# Reshaping a nanobody against a bacterial HNH endonuclease

The target was a bacterial HNH endonuclease, or possibly one domain of it. The site was a mostly helical surface where aromatic and aliphatic side chains lay among charged ones.

Target sequence: MAAWLYDKYPYIKSYLDKPKSLEELQRNVGKLEKGYEVHHIVEQTSAERDGYSREDIDAPDNLVRIPTLKHWEITGWYMAPRKDYSGLSPREYLRGKSWDVRRKVGLDALRKFEVLKP

Starting nanobody: QVQLVESGGGPVEAGGSLRLSCAASGRTSSIGLMAWFRQAPGKEREFLSVLFWRSGFTSIADSVKGRFTMSRDPAKITVYLQMNGLKPEDTAVYYCAAASRGSSDPDDPFGVFGDWGQGTQVTVSS

Residues are numbered sequentially along each chain, without an antibody numbering scheme. The site included the target's W4, Y9, I12, Y15 and L16 near the N-terminus, along with L69, E73 and the stretch from K112 to E114. All structures and outcomes were computed rather than measured, with each effect judged by comparing predicted interfaces.

## Design 1: G32A + R101L

In the starting nanobody, G32 in CDR1 only grazed target Y15 and L16, while R101 in CDR3 formed a salt bridge with target E114. Substituting both was predicted to be very helpful, and this became the working design.

A32 rested against Y15. L101 gave up the salt bridge but still touched E114 and also reached L16. Better nonpolar coverage may explain the gain, though neither substitution can be credited alone.

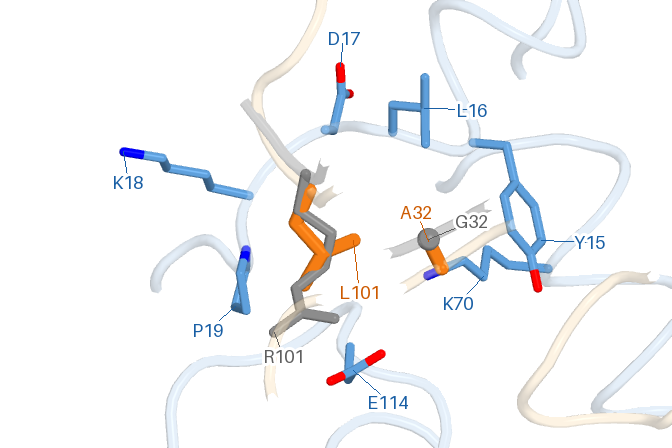
G32A + R101L near target Y15, L16 and E114, with old side chains gray, new ones orange and target residues blue. These views use one predicted model apiece and draw its polar contacts as dashes; the description keeps to bonds found in a majority of the models.

## Design 2: L101R + F110Y

Both positions lay in CDR3, where L101 touched target L16 and E114, and F110 touched target A2 and L5. By the model, this design was less likely to bind, and it was dropped.

Arginine recovered its salt bridge but left L16, while Y110 kept only L5. The charge pair may have been too little compensation for the lost packing.

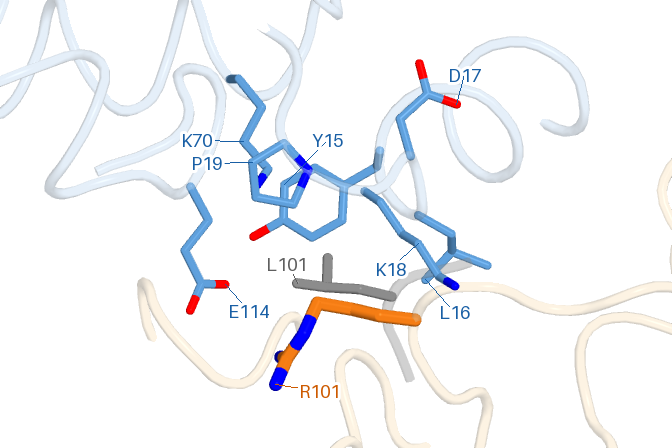
L101R beside target L16 and E114.

## Design 3: F52M + S103K

F52 in CDR2 lay against target I12, Y15 and L69, and S103 in CDR3 skimmed target L16. The pair was predicted to be helpful and joined the working design.

M52 kept Y15 and L69 and traded I12 for E73, while K103 remained peripheral. The nanobody's framework also engaged further, with F37 meeting target W4 and F47 meeting target K8 and I12. A small change in seating may have mattered more than either side chain's own contacts.

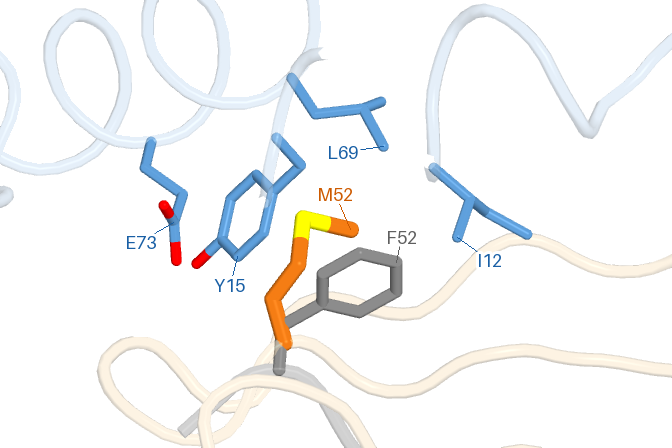
F52M among target I12, Y15, L69 and E73.

## Design 4: M52Y

The new methionine, touching target Y15, L69 and E73, was next changed to tyrosine. This single substitution made binding more likely, by the model, and was carried forward.

Y52 packed against Y15 and L69. Nearby, nanobody A32, R54 and F57 gained contacts with target Y15, E73 and L69, respectively. A ring with a polar tip plausibly suited this border between hydrophobic residues and a glutamate.

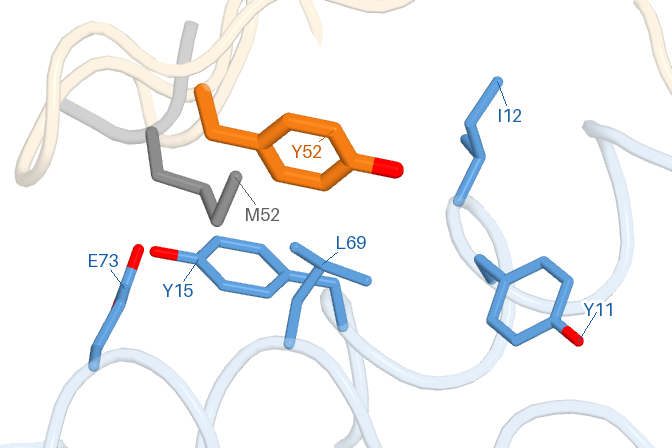
M52Y near target Y15, L69 and E73.

## Design 5: L33F + L101I

L33 in CDR1 sat on target I12 and L16, and L101 on target L16 and E114. Their replacement was predicted to be very harmful, so the working design stood.

F33 extended to target Y15 and L69, but I101 hardly reached the surface, and framework residues F37 and F47 lost contacts. The larger ring may have propped the interface apart, although isoleucine's different branching could also have contributed.

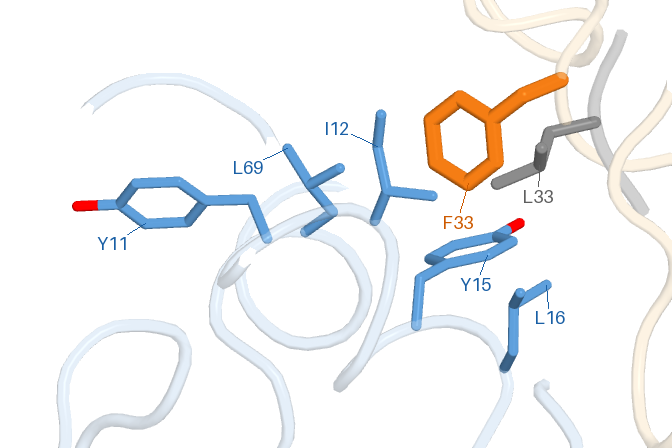
L33F among target I12, Y15, L16 and L69.

## Design 6: L101G + V112F

This design removed the L101 side chain from target L16 and E114 and enlarged CDR3's V112, which touched target Y9 and L16. The model rated it less likely to bind, and it was set aside.

F112 added target K13, but G101 only brushed L16, and nanobody L33 and F113 both lost target I12. Bulk at position 112 may have disturbed neighboring packing.

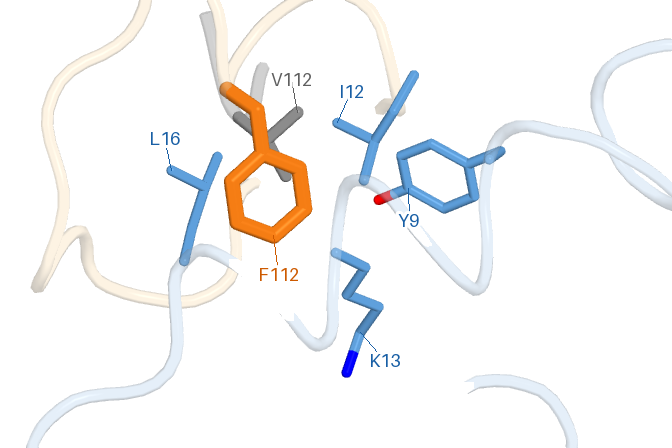
V112F beside target Y9, K13 and L16.

## Design 7: L33F

Here the nanobody leucine resting on target I12 and L16 became phenylalanine with no accompanying change. The substitution was predicted to be very harmful and was not kept.

F33 again added Y15 and L69, and nanobody Y52 even gained hydrogen bonds to target Y15 and E73. However, Y52 left L69, and nanobody F47 and V50 left I12. The ring apparently made its contacts at its neighbors' expense, which could also account for design 5.

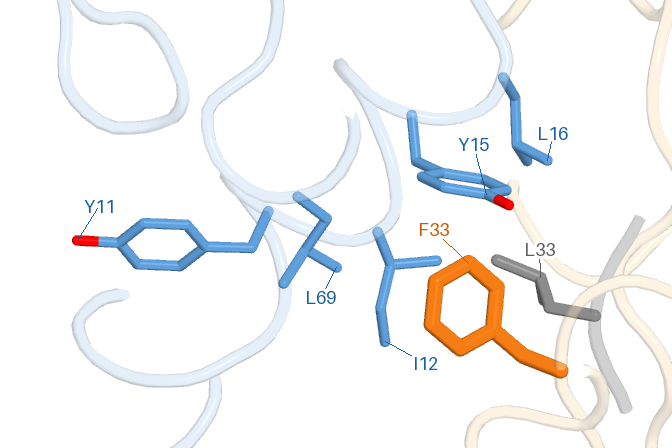
L33F with target I12, Y15, L16 and L69.

## Design 8: L101Y + F113S

Within CDR3, L101 contacted target L16 and E114, and the nanobody's F113 contacted target I12. Binding became far less likely, by the model, and both substitutions were discarded.

The nanobody could not be placed reliably, leaving no new contacts to interpret. Losing a ring over I12 or crowding position 101 were both possible causes.

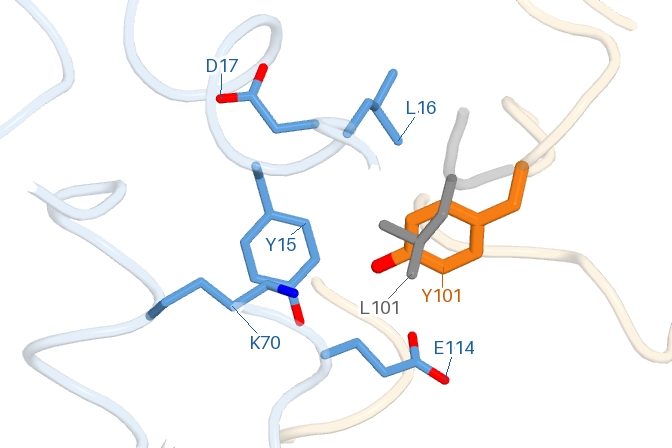
L101Y near target Y15, L16 and E114.

## Design 9: Y52R

Arginine replaced the CDR2 tyrosine that lay against target Y15 and L69. The change was predicted to be very harmful, so tyrosine stayed.

R52 retained both partners and formed a salt bridge with target E73. Yet the nanobody shifted, separating its L33, F37 and F47 from target I12, W4 and K8, respectively. The new charge pair seemingly could not make up for the altered seating.

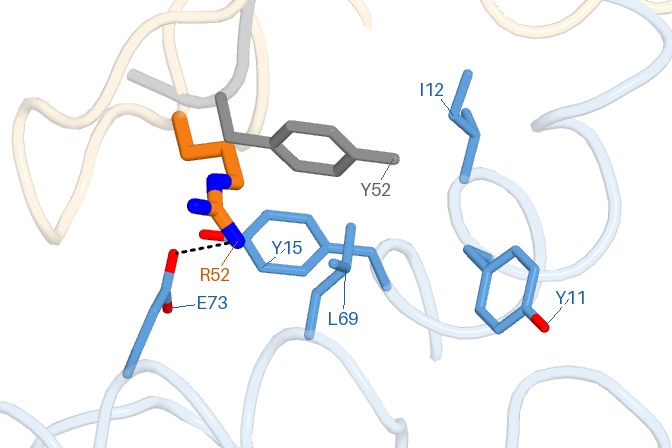
Y52R beside target Y15, L69 and E73.

## Design 10: A32S + R54T

Nanobody A32 touched target Y15. R54 in CDR2 packed against target E73 and F113 and hydrogen-bonded to the backbone of target K112, despite that lysine's like charge. With both replaced, the design was far less likely to bind, by the model, and was dropped.

S32 made only glancing contact, and T54 kept only target F113. Threonine was probably too short to reach arginine's other partners, though the serine may share responsibility.

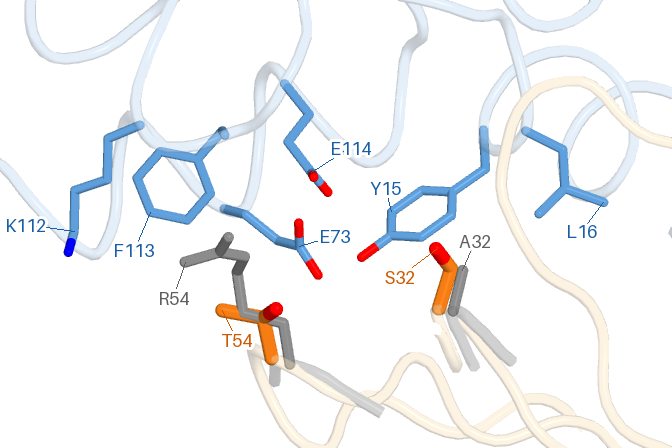
A32S + R54T near target Y15, E73, K112 and F113.

## Design 11: L101G + G102S

L101 lay on target L16 and E114, while its CDR3 neighbor G102 made a backbone-to-backbone hydrogen bond with L16. The pair was predicted to be harmless but offered no clear gain, so the working design was unchanged.

G101 scarcely touched L16, and S102 had no consistent partner. The contacts did not explain why these losses were tolerated. Leucine was evidently dispensable in this setting, so design 1 may have owed more to removing arginine or adding A32.

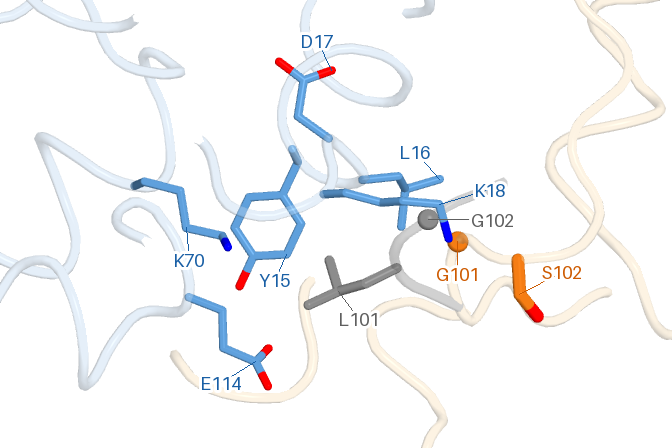
L101G + G102S near target L16, D17 and E114.

## Design 12: Y52F + S59N

In CDR2, Y52 packed against target Y15 and L69, and S59 hydrogen-bonded to target K8. Together the substitutions were predicted to be very harmful, and neither was retained.

F52 kept the same partners, while N59 exchanged the hydrogen bond for contact with target W4. Framework contacts with W4 and K8 disappeared. Either missing hydroxyl might have helped position the nanobody.

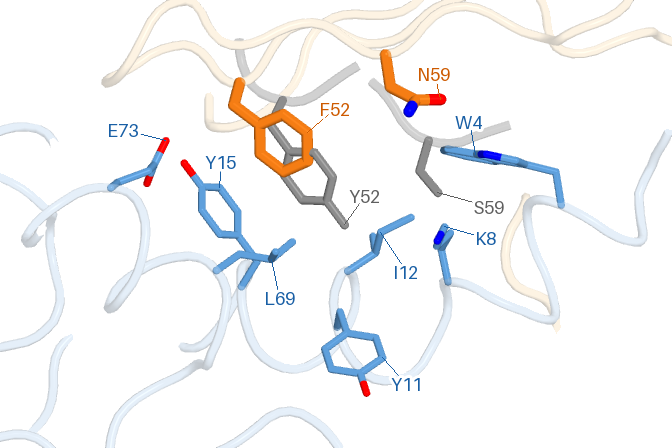
Y52F + S59N with target W4, K8, Y15 and L69.

## Design 13: R54Q

Only nanobody R54 changed, the residue spanning target E73, F113 and the K112 backbone. The model found binding far less likely with glutamine, and arginine remained.

Q54 held only target F113, and contacts with target W4, K8 and I12 were lost elsewhere. Arginine's reach and hydrogen bonding appeared to outweigh any repulsion from K112.

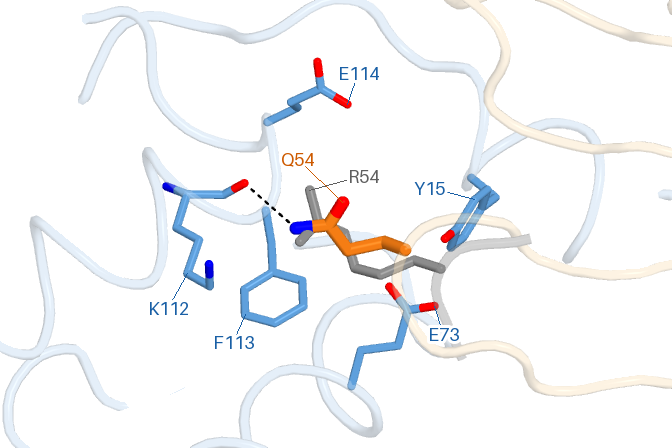
R54Q beside target E73, K112 and F113.

## Design 14: Y52F + L101R

Two nanobody positions reverted to their starting residues: Y52, on target Y15 and L69, and L101, on target L16 and E114. The combination was predicted to be very harmful and was rejected.

F52 kept its ring contacts and R101 regained the E114 salt bridge, but nanobody L33, F37 and F47 lost target I12, W4 and K8, respectively. Design 12 showed the same losses, suggesting a role for the tyrosine hydroxyl, although Y52F was never tried alone.

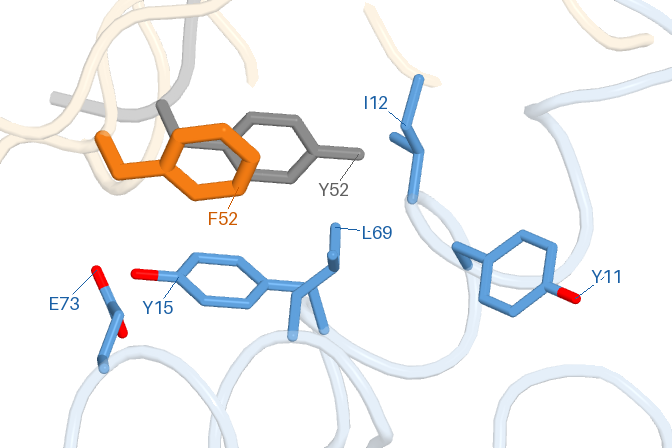
Y52F near target Y15, L69 and E73.

## Design 15: V50G + P109N

V50 in CDR2 touched target I12, and P109 in CDR3 nestled against target W4, L5 and Y9. By the model, the resulting nanobody was far less likely to bind, and it went no further.

No dependable arrangement of the complex emerged. Both substitutions removed nonpolar surface and could have loosened the backbone, but their effects could not be separated.

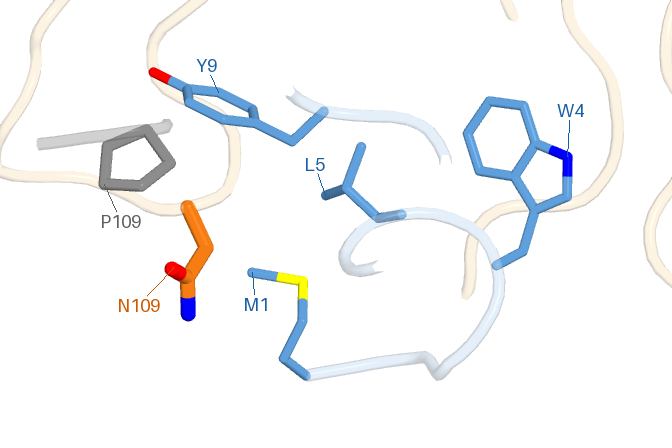
P109N near target W4, L5 and Y9.

## Design 16: R54S + S55G

Nanobody R54 contacted target E73, F113 and the K112 backbone, while adjacent S55 packed against and hydrogen-bonded to E73. Shortening both was predicted to be very harmful, leaving the working design in place.

S54 kept target F113, and the new residues made backbone hydrogen bonds involving target Y15 and E73. The K112 bond vanished, as with the other replacements of R54, again suggesting that reach mattered.

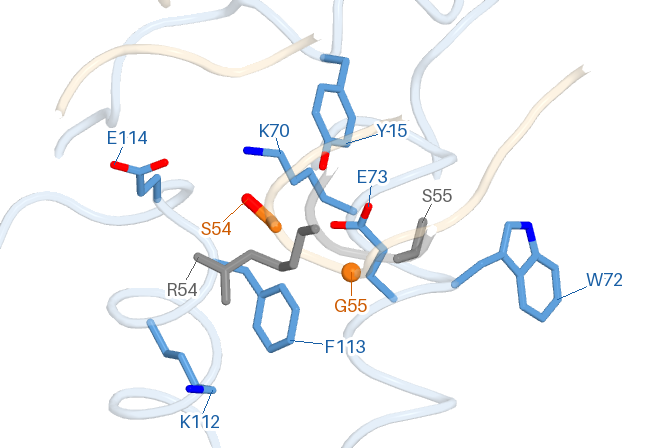
R54S + S55G among target Y15, E73, K112 and F113.

## Design 17: S55V + V112Y

Nanobody S55 hydrogen-bonded to target E73, and nanobody V112 lay against target Y9 and L16. These substitutions made binding far less likely in the model and were not adopted.

The predicted placement was too uncertain to read contacts from. Valine lacks serine's hydroxyl, and tyrosine may have overfilled position 112, as suspected for phenylalanine in design 6.

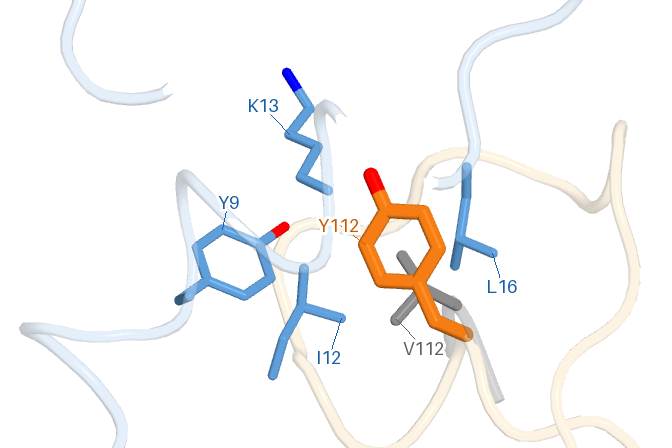
V112Y near target Y9, I12 and L16.

## Design 18: V50F + A99T

V50 in CDR2 rested on target I12, and A99 in CDR3 on target L16. Enlarging both was predicted to be very harmful, and the pair was discarded.

F50 spread across target W4, K8 and I12, while T99 kept L16. Framework F37 lost W4 and F47 lost K8, so the new ring may have displaced residues that already covered this surface.

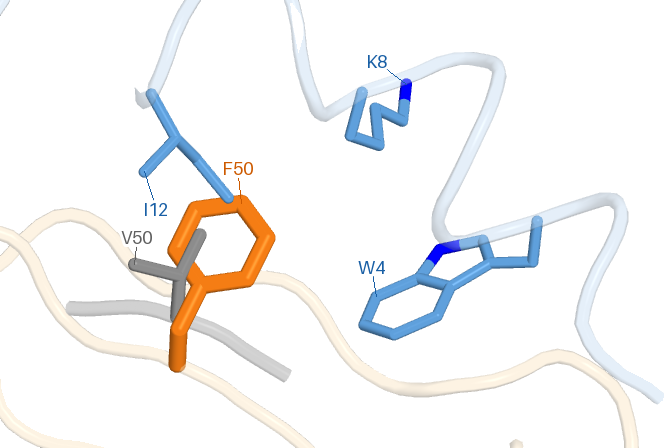
V50F beside target W4, K8 and I12.

## The final design: G32A + F52Y + R101L + S103K

Design 4 was the best overall. By the model, it was far more likely to bind than the starting nanobody, and its interface was predicted with confidence.

Final sequence: QVQLVESGGGPVEAGGSLRLSCAASGRTSSIALMAWFRQAPGKEREFLSVLYWRSGFTSIADSVKGRFTMSRDPAKITVYLQMNGLKPEDTAVYYCAAASLGKSDPDDPFGVFGDWGQGTQVTVSS

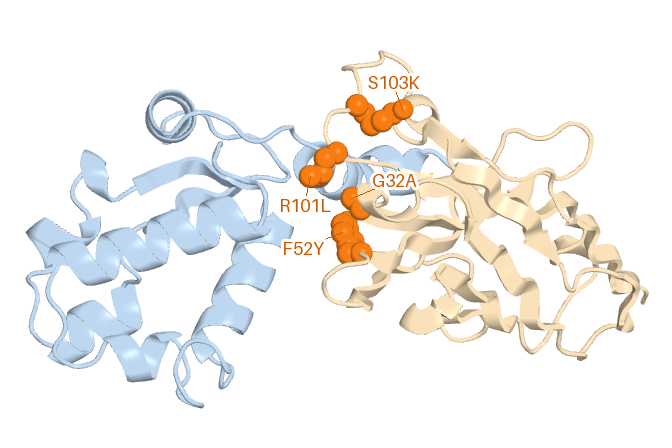
The final complex, with the target pale blue, the nanobody pale orange and side chains that differ from the start as orange spheres.

## What this target wants from a binder

The predictions favored closely fitted hydrophobic cover over target W4, Y9, I12 and L16. The nanobody supplied it through compact L33, V50, A99, P109 and V112, backed by aromatic F37, F47, F110 and F113. The clearest size limit was at position 33, where phenylalanine alone was predicted to be very harmful. Evidence against rings at 50 and 112 came only from paired substitutions.

In CDR2, the model favored tyrosine at 52 against target Y15 and L69, and arginine at 54 reaching the target's K112 backbone. Serines at 55 and 59 supplied hydrogen bonds to target E73 and K8, though neither was tested alone. Nanobody A32, L101 and K103 arrived in pairs predicted to be helpful, so their individual value remained uncertain.

The predictions argued against shortening R54, adding bulk that displaced neighbors, and accepting a salt bridge at 52 or 101 at the cost of packing. They generally favored designs that kept the framework seated on target W4, K8 and I12 while CDR2 held its own contacts.